A surface rich in carboxylates is awkward to bind, because each one that gets buried gives up water and needs a hydrogen bond or a positive charge in return. This site, on a DUF2187 domain-containing protein from Vagococcus, spreads such groups over strands and a helix, among a few basic and hydrophobic side chains. The binder was a 120-residue nanobody. All structures and outcomes here came from computation, and none was measured in a lab.

Target: MEADKIEVGQTYTCESPLLKKSFKGTVEKIYDLSVLVDVHEFEDTDAKKVDDLNGRLVVPFYSVNPS

Starting nanobody: QVQLQESGGGLVQPGGSLRLSCAASGSVTGIFSAGWYRQAPGKQREQVATIGSAGTPSYADSVKGRFTISRDNAKNTVYLQMNSLKPEDTAVYYCNANIRLSSGRYENSWGQGTQVTVSS

A model of the two together, with the target as the first chain:
């Protein structure tokens, strides 16, 4: 997703190599090439990893998709 | 088995306030994430506000600055503070939450809804 279309407080479908499945995250902060997201929804197979991350992770812009 | 129960809806004059609550009960160890949705007659259900696992809120443009979502993890409860209410806010409000069960599994659940009516 293009950086100028990503908004803080908006929820997007995200992907990360840290998780097995796509998930939904709300953008908390925008960095130069990535975003910090607060996880809202995830597949149960990722539950352990999401817990280990305290529900927050950094996702590059190219892994953020419109909801 | 999990149940979400909304409360706090009612009739209020324009400019008034209401506080909605959504309490999770049953085999629940916590709420992971949650949201409030609303549906007015003849319209599609729309997202009003969500709150993520770390507490990051998200709001529809139509309610920004007037509504505040919050959570009390100790009570397994999510709130929607609605201020400066308008007739356009009239709808049935539904809670949706991703809930951690006693088994360690997660379940997405909907409440039954609570009516909010804003009218003179």
């Amino acid at each position: 997703m293009e950086a100028d279309k990503i908004e803080v407080g908006q929820t997007y479908t995200c992907e990360s190599p840290l998780l097995k499945k796509s998930f939904k995250g709300t953008v908390e902060k925008i960095y130069d090439l990535s975003v910090l997201v607060d996880v809202h929804e995830f597949e149960d197979t990722d539950a352990k990893k999401v817990d280990d991350l305290n529900g927050r992770l950094v996702v590059p812009f190219y892994s953020v998709n419109p909801s | 088995q999990v149940q979400l129960q909304e409360s706090g809806g009612g009739l209020v004059q324009p400019g008034g306030s209401l506080r909605l609550s959504c309490a999770a009960s049953g085999s629940v160890t916590g709420i992971f994430s949650a949201g409030w949705y609303r549906q007015a007659p003849g319209k599609q259900r729309e997202q009003v506000a969500t709150i993520g696992s770390a507490g990051t809120p998200s709001y529809a443009d139509s309610v920004k600055g007037r509504f505040t979502i919050s959570r009390d993890n100790a009570k397994n409860t999510v709130y929607l503070q609605m201020n400066s209410l308008k007739p356009e806010d009239t709808a049935v409000y539904y809670c949706n939450a991703n809930i951690r069960l006693s088994s360690g599994r997660y379940e997405n659940s909907w409440g039954q809804g609570t009516q909010v009516t804003v009218s003179s």

Numbering runs sequentially along each chain and follows no antibody scheme. In the starting model, CDR2 lay against the target's strand residues D38 to H40, while CDR1 and CDR3 reached toward its F42 and the helix carrying D51. Each trial altered the working design, meaning the best one up to that point.

Trial 1 replaced R with Y at position 100, in CDR3, and computed binding went down. The arginine had formed a salt bridge with the target's D51, and the tyrosine variant could not be placed with confidence. A neutral ring cannot balance a carboxylate's charge, which probably accounted for the drop.

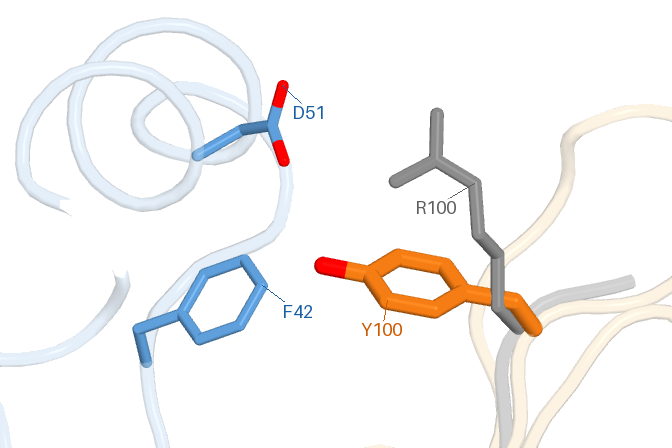
R to Y at position 100 near the target's F42 and D51, with the old side chain gray, the new one orange and target residues blue. Throughout, dashed lines are the polar contacts of just the one model drawn; the text goes by what most predictions agree on, which may be fewer bonds.

Trial 2 tried G to S at position 52, in CDR2. Computed binding fell sharply. The glycine had only grazed the target's D38, V39 and H40, and serine gave no reliable complex. Either there was no room for a side chain, or the loop needed a backbone shape that glycine adopts most easily.

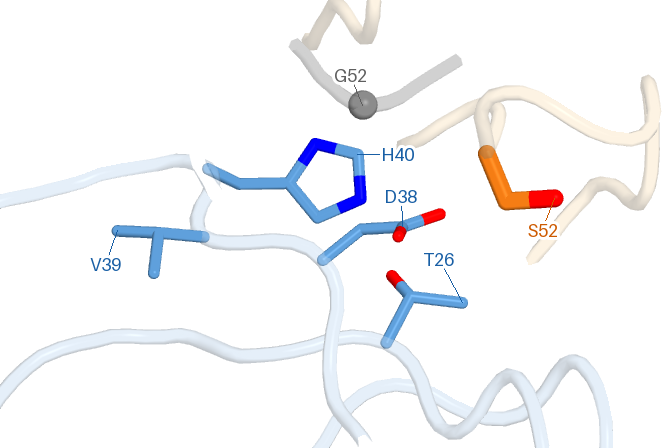
G to S at position 52, with the target's T26, D38, V39 and H40.

In trial 3, Y to F at position 59 left computed binding about level. Both rings made only marginal contact with the target's G9, so the hydroxyl of this CDR2 residue seemed to contribute little. The working design kept its tyrosine.

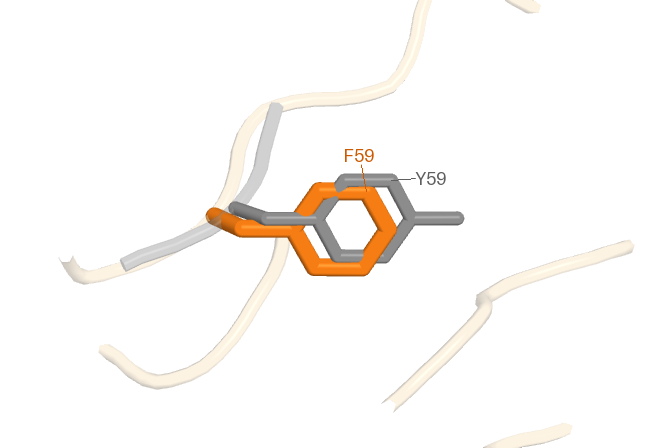
Y to F at position 59, with no target residue near enough to draw.

Trial 4 put D in place of S at position 58, also in CDR2, and computed binding went up. The serine had hydrogen bonded to the backbone of the target's G9, whereas the aspartate bonded to its T11, a threonine whose hydroxyl is a natural donor for a carboxylate.

Elsewhere, the binder's framework Y37 gained a hydrogen bond to the target's E41, and the binder's T50 and G52 backbone gained bonds to H40. The binder's F32 lost its packing on V39 and H40, and its S53 lost a side-chain bond to D38. The benefit may therefore have come partly from a resettling of the interface. D58 entered the working design.

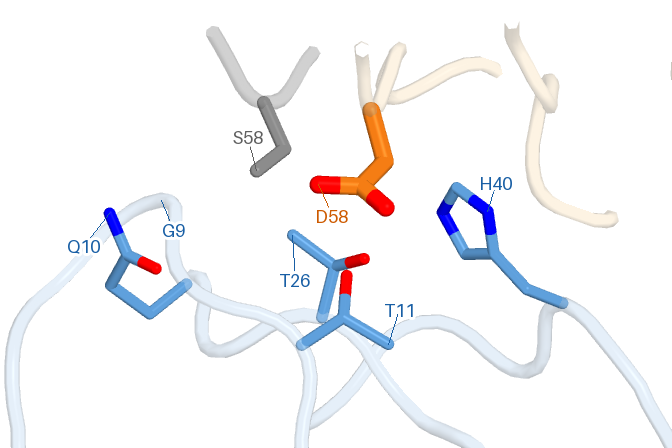
S to D at position 58, with the target's G9, Q10, T11, T26 and H40.

Trial 5 combined G to R at position 30, A to F at position 54 and T to S at position 56. Together they raised computed binding. In CDR1, where glycine had made no lasting contact, R30 formed a salt bridge with the target's D51. In CDR2, F54 kept alanine's backbone bond to the target's D38 and its packing on D38 and R56, and the larger ring also reached N54. The binder's S56 kept threonine's hydrogen bonds to D38 but gave up packing on E28 and a side-chain bond to H40.

Meanwhile, the binder's F32 and D58 began packing on the target's D51 and T11, respectively, and its S53 lost contact with the target's V39 and G55. The added charge pair and broader packing were both plausible contributors, but no replacement was tested alone. All three were carried forward.

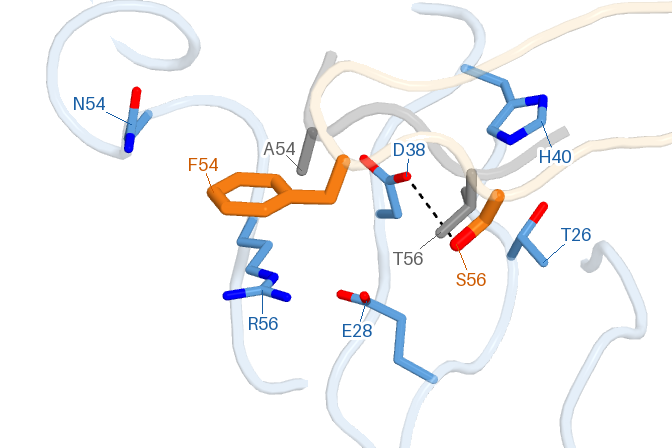
T to S at position 56 and A to F at position 54, with the target's T26, E28, D38, H40, N54 and R56.

With G to V at position 52 in trial 6, computed binding went far down. Valine packed on the target's G55, but glycine's backbone bond to H40 was gone. The binder's S33 also let go of H40, and its S53 lost a backbone bond to D38. New packing by the binder's F32 on A47 and V50, and by S33 on F42, did not compensate. The branched side chain appeared to push the loop off its polar partners.

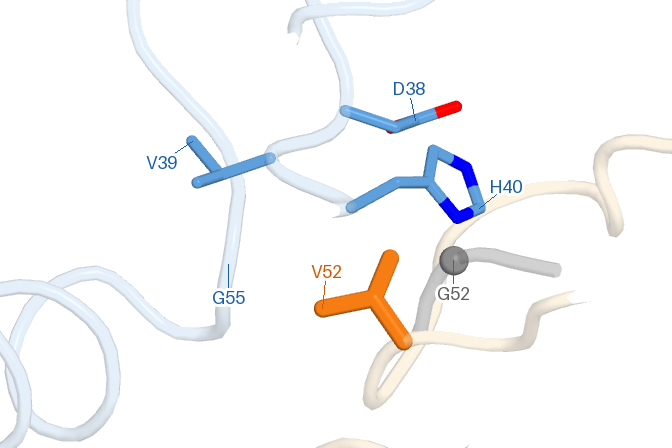
G to V at position 52, with the target's D38, V39, H40 and G55.

Trial 7 changed Y to F at position 106, in CDR3, and brought a large fall in computed binding. The tyrosine had rested on the target's A47, K48 and D51 and hydrogen bonded to D51. With phenylalanine, no dependable binding mode emerged. Only the hydroxyl had been removed, which pointed to its bond with the carboxylate as important. The same replacement had been harmless at position 59, where no such bond existed.

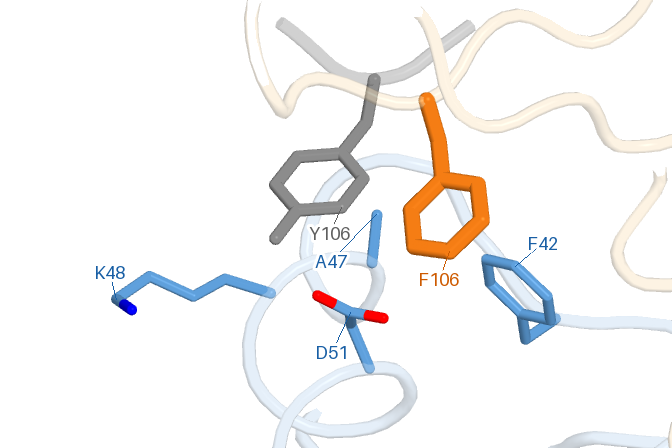
Y to F at position 106, with the target's F42, A47, K48 and D51.

Trial 8 made three CDR2 replacements: G to K at position 52, F to Y at position 54 and D to S at position 58. Computed binding dropped steeply. These positions had supplied a backbone bond to the target's H40, packing on its D38, N54 and R56, and the bond to its T11. The variant's placement was too uncertain to show what survived. Lysine was a reasonable suspect, given the earlier results at 52, but the effects could not be separated.

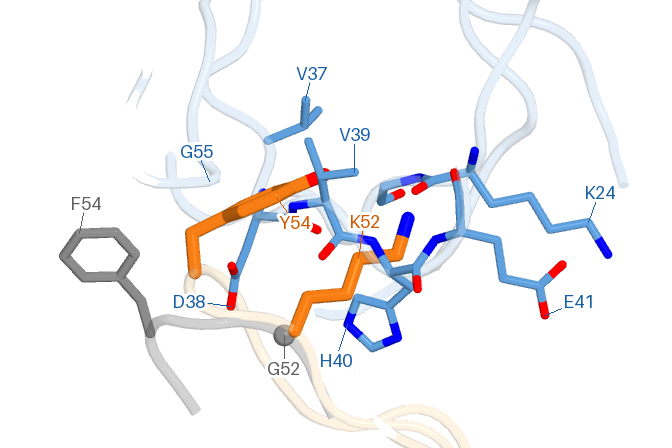
F to Y at position 54 and G to K at position 52, laid onto the earlier design's pose, with the target's K24, G25, V37 to E41 and G55.

In trial 9, G to I at position 52 sent computed binding far down. No trustworthy complex was predicted, and isoleucine's bulk probably prevented the close approach that had let the glycine backbone bond to the target's H40.

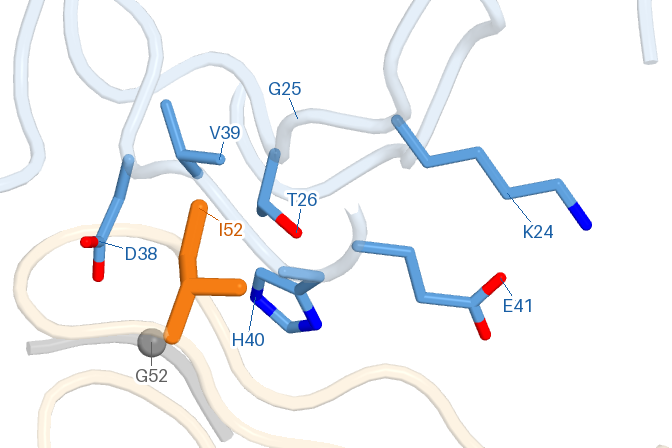
G to I at position 52, laid onto the earlier design's pose, with the target's K24 to T26 and D38 to E41.

Trial 10 was D to P at position 58, and computed binding went down heavily. Aspartate had both packed on and hydrogen bonded to the target's T11, while the proline variant had no convincing fit. Proline lacks a polar side chain and constrains the backbone, and either feature could have hurt.

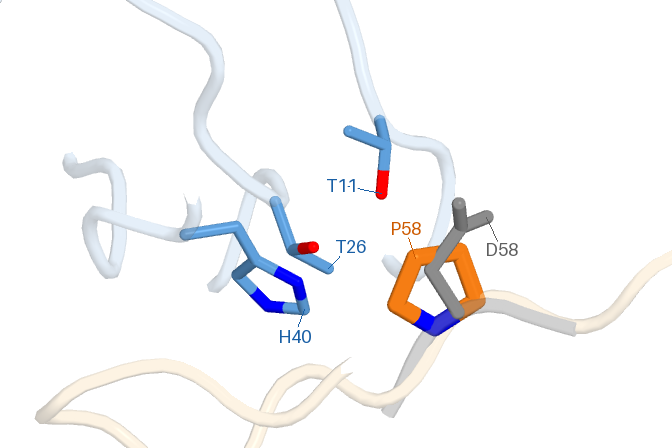
D to P at position 58, laid onto the earlier design's pose, with the target's T11, T26 and H40.

Computed binding also fell a long way in trial 11, which exchanged N for D at position 98 in CDR3. The asparagine had packed on the target's F42, and the variant's position on the target was unresolved. Since the two side chains are nearly the same shape, the likely cost was putting a negative charge beside a hydrophobic ring on an already acidic surface.

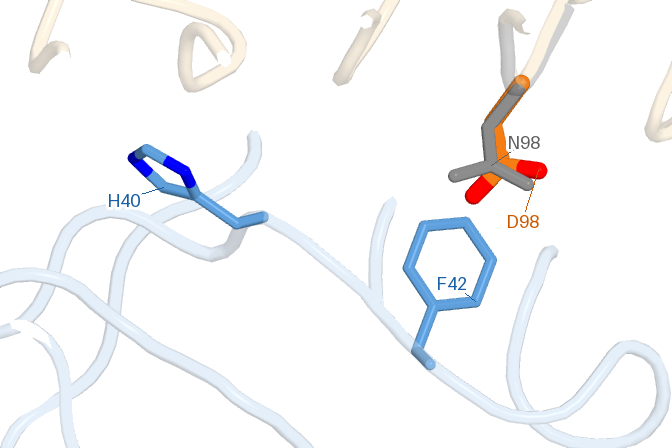
N to D at position 98, laid onto the earlier design's pose, with the target's H40 and F42.

Trial 12 tested D to G at position 58. Computed binding declined steeply, and the complex could not be modelled reliably. Glycine has no side chain to reach the target's T11 and may also have loosened the backbone. With serine and proline also doing worse than aspartate, the carboxylate looked useful in its own right.

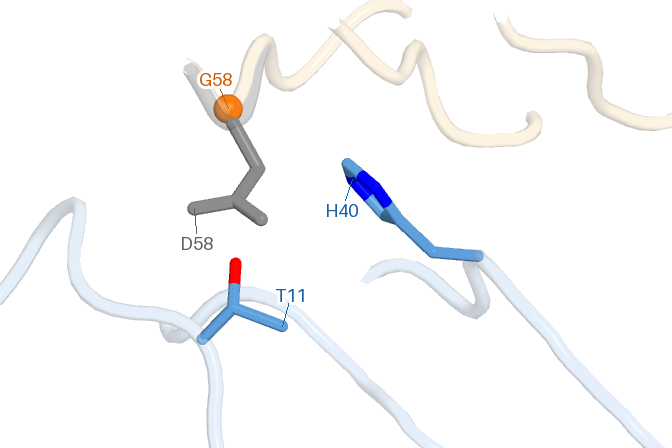
D to G at position 58, laid onto the earlier design's pose, with the target's T11 and H40.

Trial 13 grouped S to D at position 53, S to R at position 56 and P to N at position 57, all in CDR2. Computed binding went down by a wide margin. Both serines had hydrogen bonded to the target's D38, and S56 had also contacted T26 and H40, while the proline had only skirted the surface. No credible arrangement was found for the variant. Charge repulsion from D38, crowding by arginine and a floppier loop were all possible causes, and none was isolated.

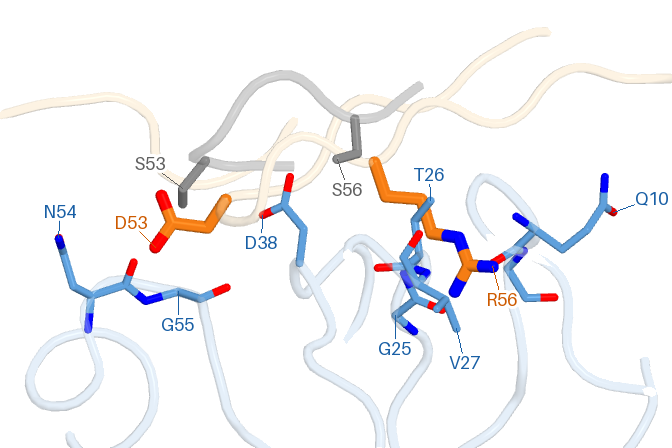
S to R at position 56 and S to D at position 53, laid onto the earlier design's pose, with the target's Q10, T11, G25 to V27, D38, N54 and G55.

In trial 14, F to K at position 54 lowered computed binding greatly. The ring had lain on the target's D38, N54 and R56, and the lysine variant gave no firm prediction of its contacts. Lysine might seem a good partner for D38, but it would also bring positive charge near the target's R56. Neutral alanine and phenylalanine had both been accommodated here.

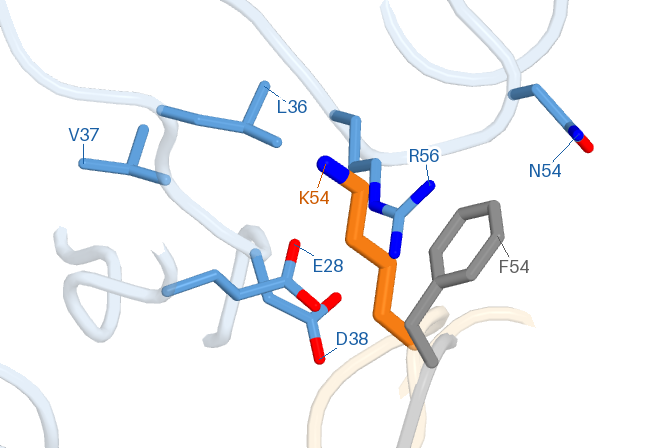
F to K at position 54, laid onto the earlier design's pose, with the target's E28, L36 to D38, N54 and R56.

Trial 15 replaced F with I at position 32, in CDR1, and computed binding went up strongly. In the working design, phenylalanine had packed only on the target's D51. Isoleucine kept that contact and added F42, suggesting that a compact, branched hydrocarbon fitted between the two better than a flat ring. I32 was carried forward.

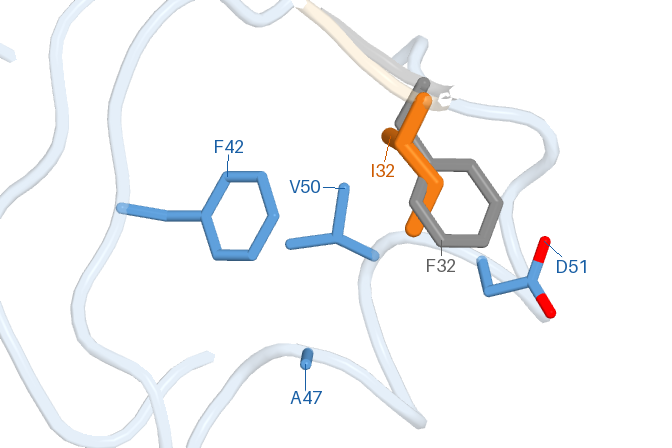
F to I at position 32, with the target's F42, A47, V50 and D51.

After I to L at position 51 in trial 16, computed binding went down. Either CDR2 residue made only glancing contact with the target's H40. With leucine, the binder's S53 regained contacts with the target's V39 and G55 and its S56 bonded to H40, but its R30 lost a hydrogen bond and packing at the target's N54. The effect seemed indirect, and this mixed exchange did not clearly explain it.

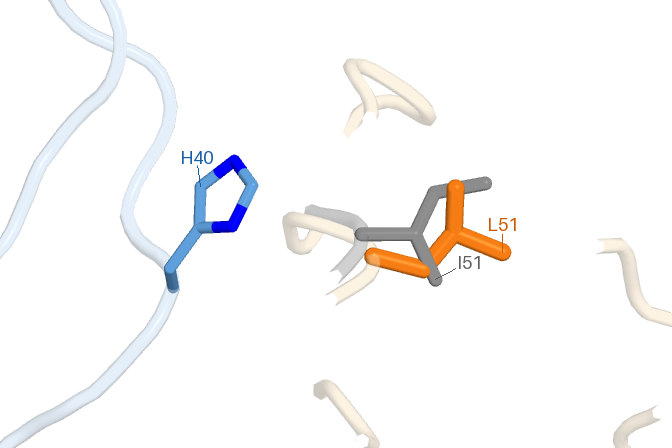
I to L at position 51, with the target's H40.

Trial 17 shortened I to V at position 32, and computed binding fell markedly. Valine still packed on the target's F42 but no longer on D51. The binder's R30 also lost its hold on the target's N54, and the binder's F54 stopped packing on D38. Of the three side chains tried here, only isoleucine met both F42 and D51 in these later models, so both length and shape seemed to matter.

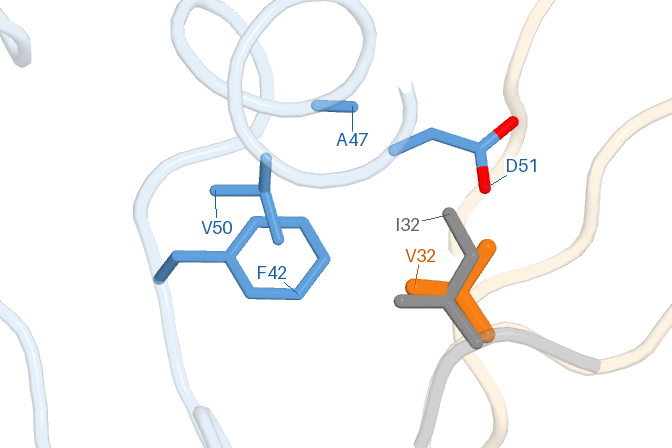
I to V at position 32, with the target's F42, A47, V50 and D51.

Trial 18 introduced G to R at position 52. Computed binding went far down, and the variant could not be positioned with any certainty. Whatever attraction arginine offered the target's nearby D38, it probably could not fit where the glycine backbone had bonded to H40.

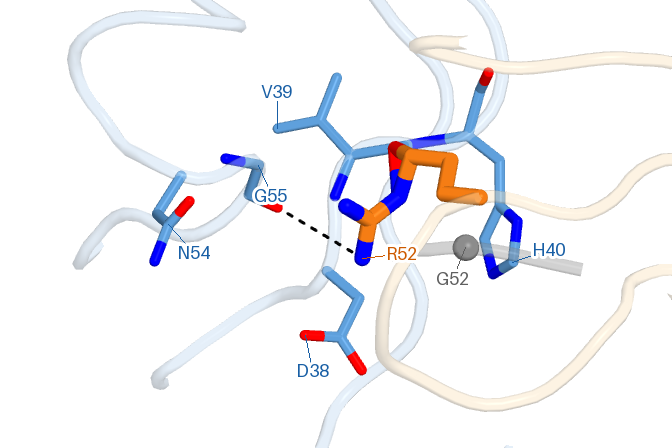
G to R at position 52, laid onto the earlier design's pose, with the target's D38, V39, H40, N54 and G55.

The best design overall was the one from trial 15, carrying R30, I32, F54, S56 and D58. Its computed binding was far above that of the starting nanobody, and its interface was predicted with confidence.

Final nanobody: QVQLQESGGGLVQPGGSLRLSCAASGSVTRIISAGWYRQAPGKQREQVATIGSFGSPDYADSVKGRFTISRDNAKNTVYLQMNSLKPEDTAVYYCNANIRLSSGRYENSWGQGTQVTVSS

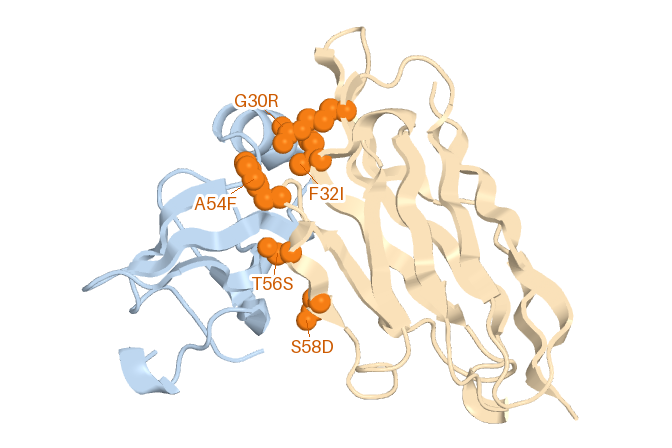
The whole final complex, with the target pale blue, the binder pale orange and the side chains that differ from the start as orange spheres.

The predictions favored a binder that laid its CDR2 backbone close against the target's D38 and H40. That meant glycine at binder position 52, small hydroxyl side chains at 53 and 56, a neutral residue such as phenylalanine at 54, and aspartate at 58 to meet the target's T11. Around the target's D51, they favored arginine at binder position 100 and the tyrosine hydroxyl at 106. Arginine at 30 joined them, though like F54 and S56 it was supported only as part of a group. Against the target's F42, they favored isoleucine at binder position 32 and neutral asparagine at 98.

The replacements to avoid, by these predictions, were any of the side chains tried at binder position 52, lysine at 54, a negative charge at 98, proline or glycine at 58, valine at 32 and leucine at 51, along with those that took the charge at 100 or the hydroxyl at 106 away from the target's D51.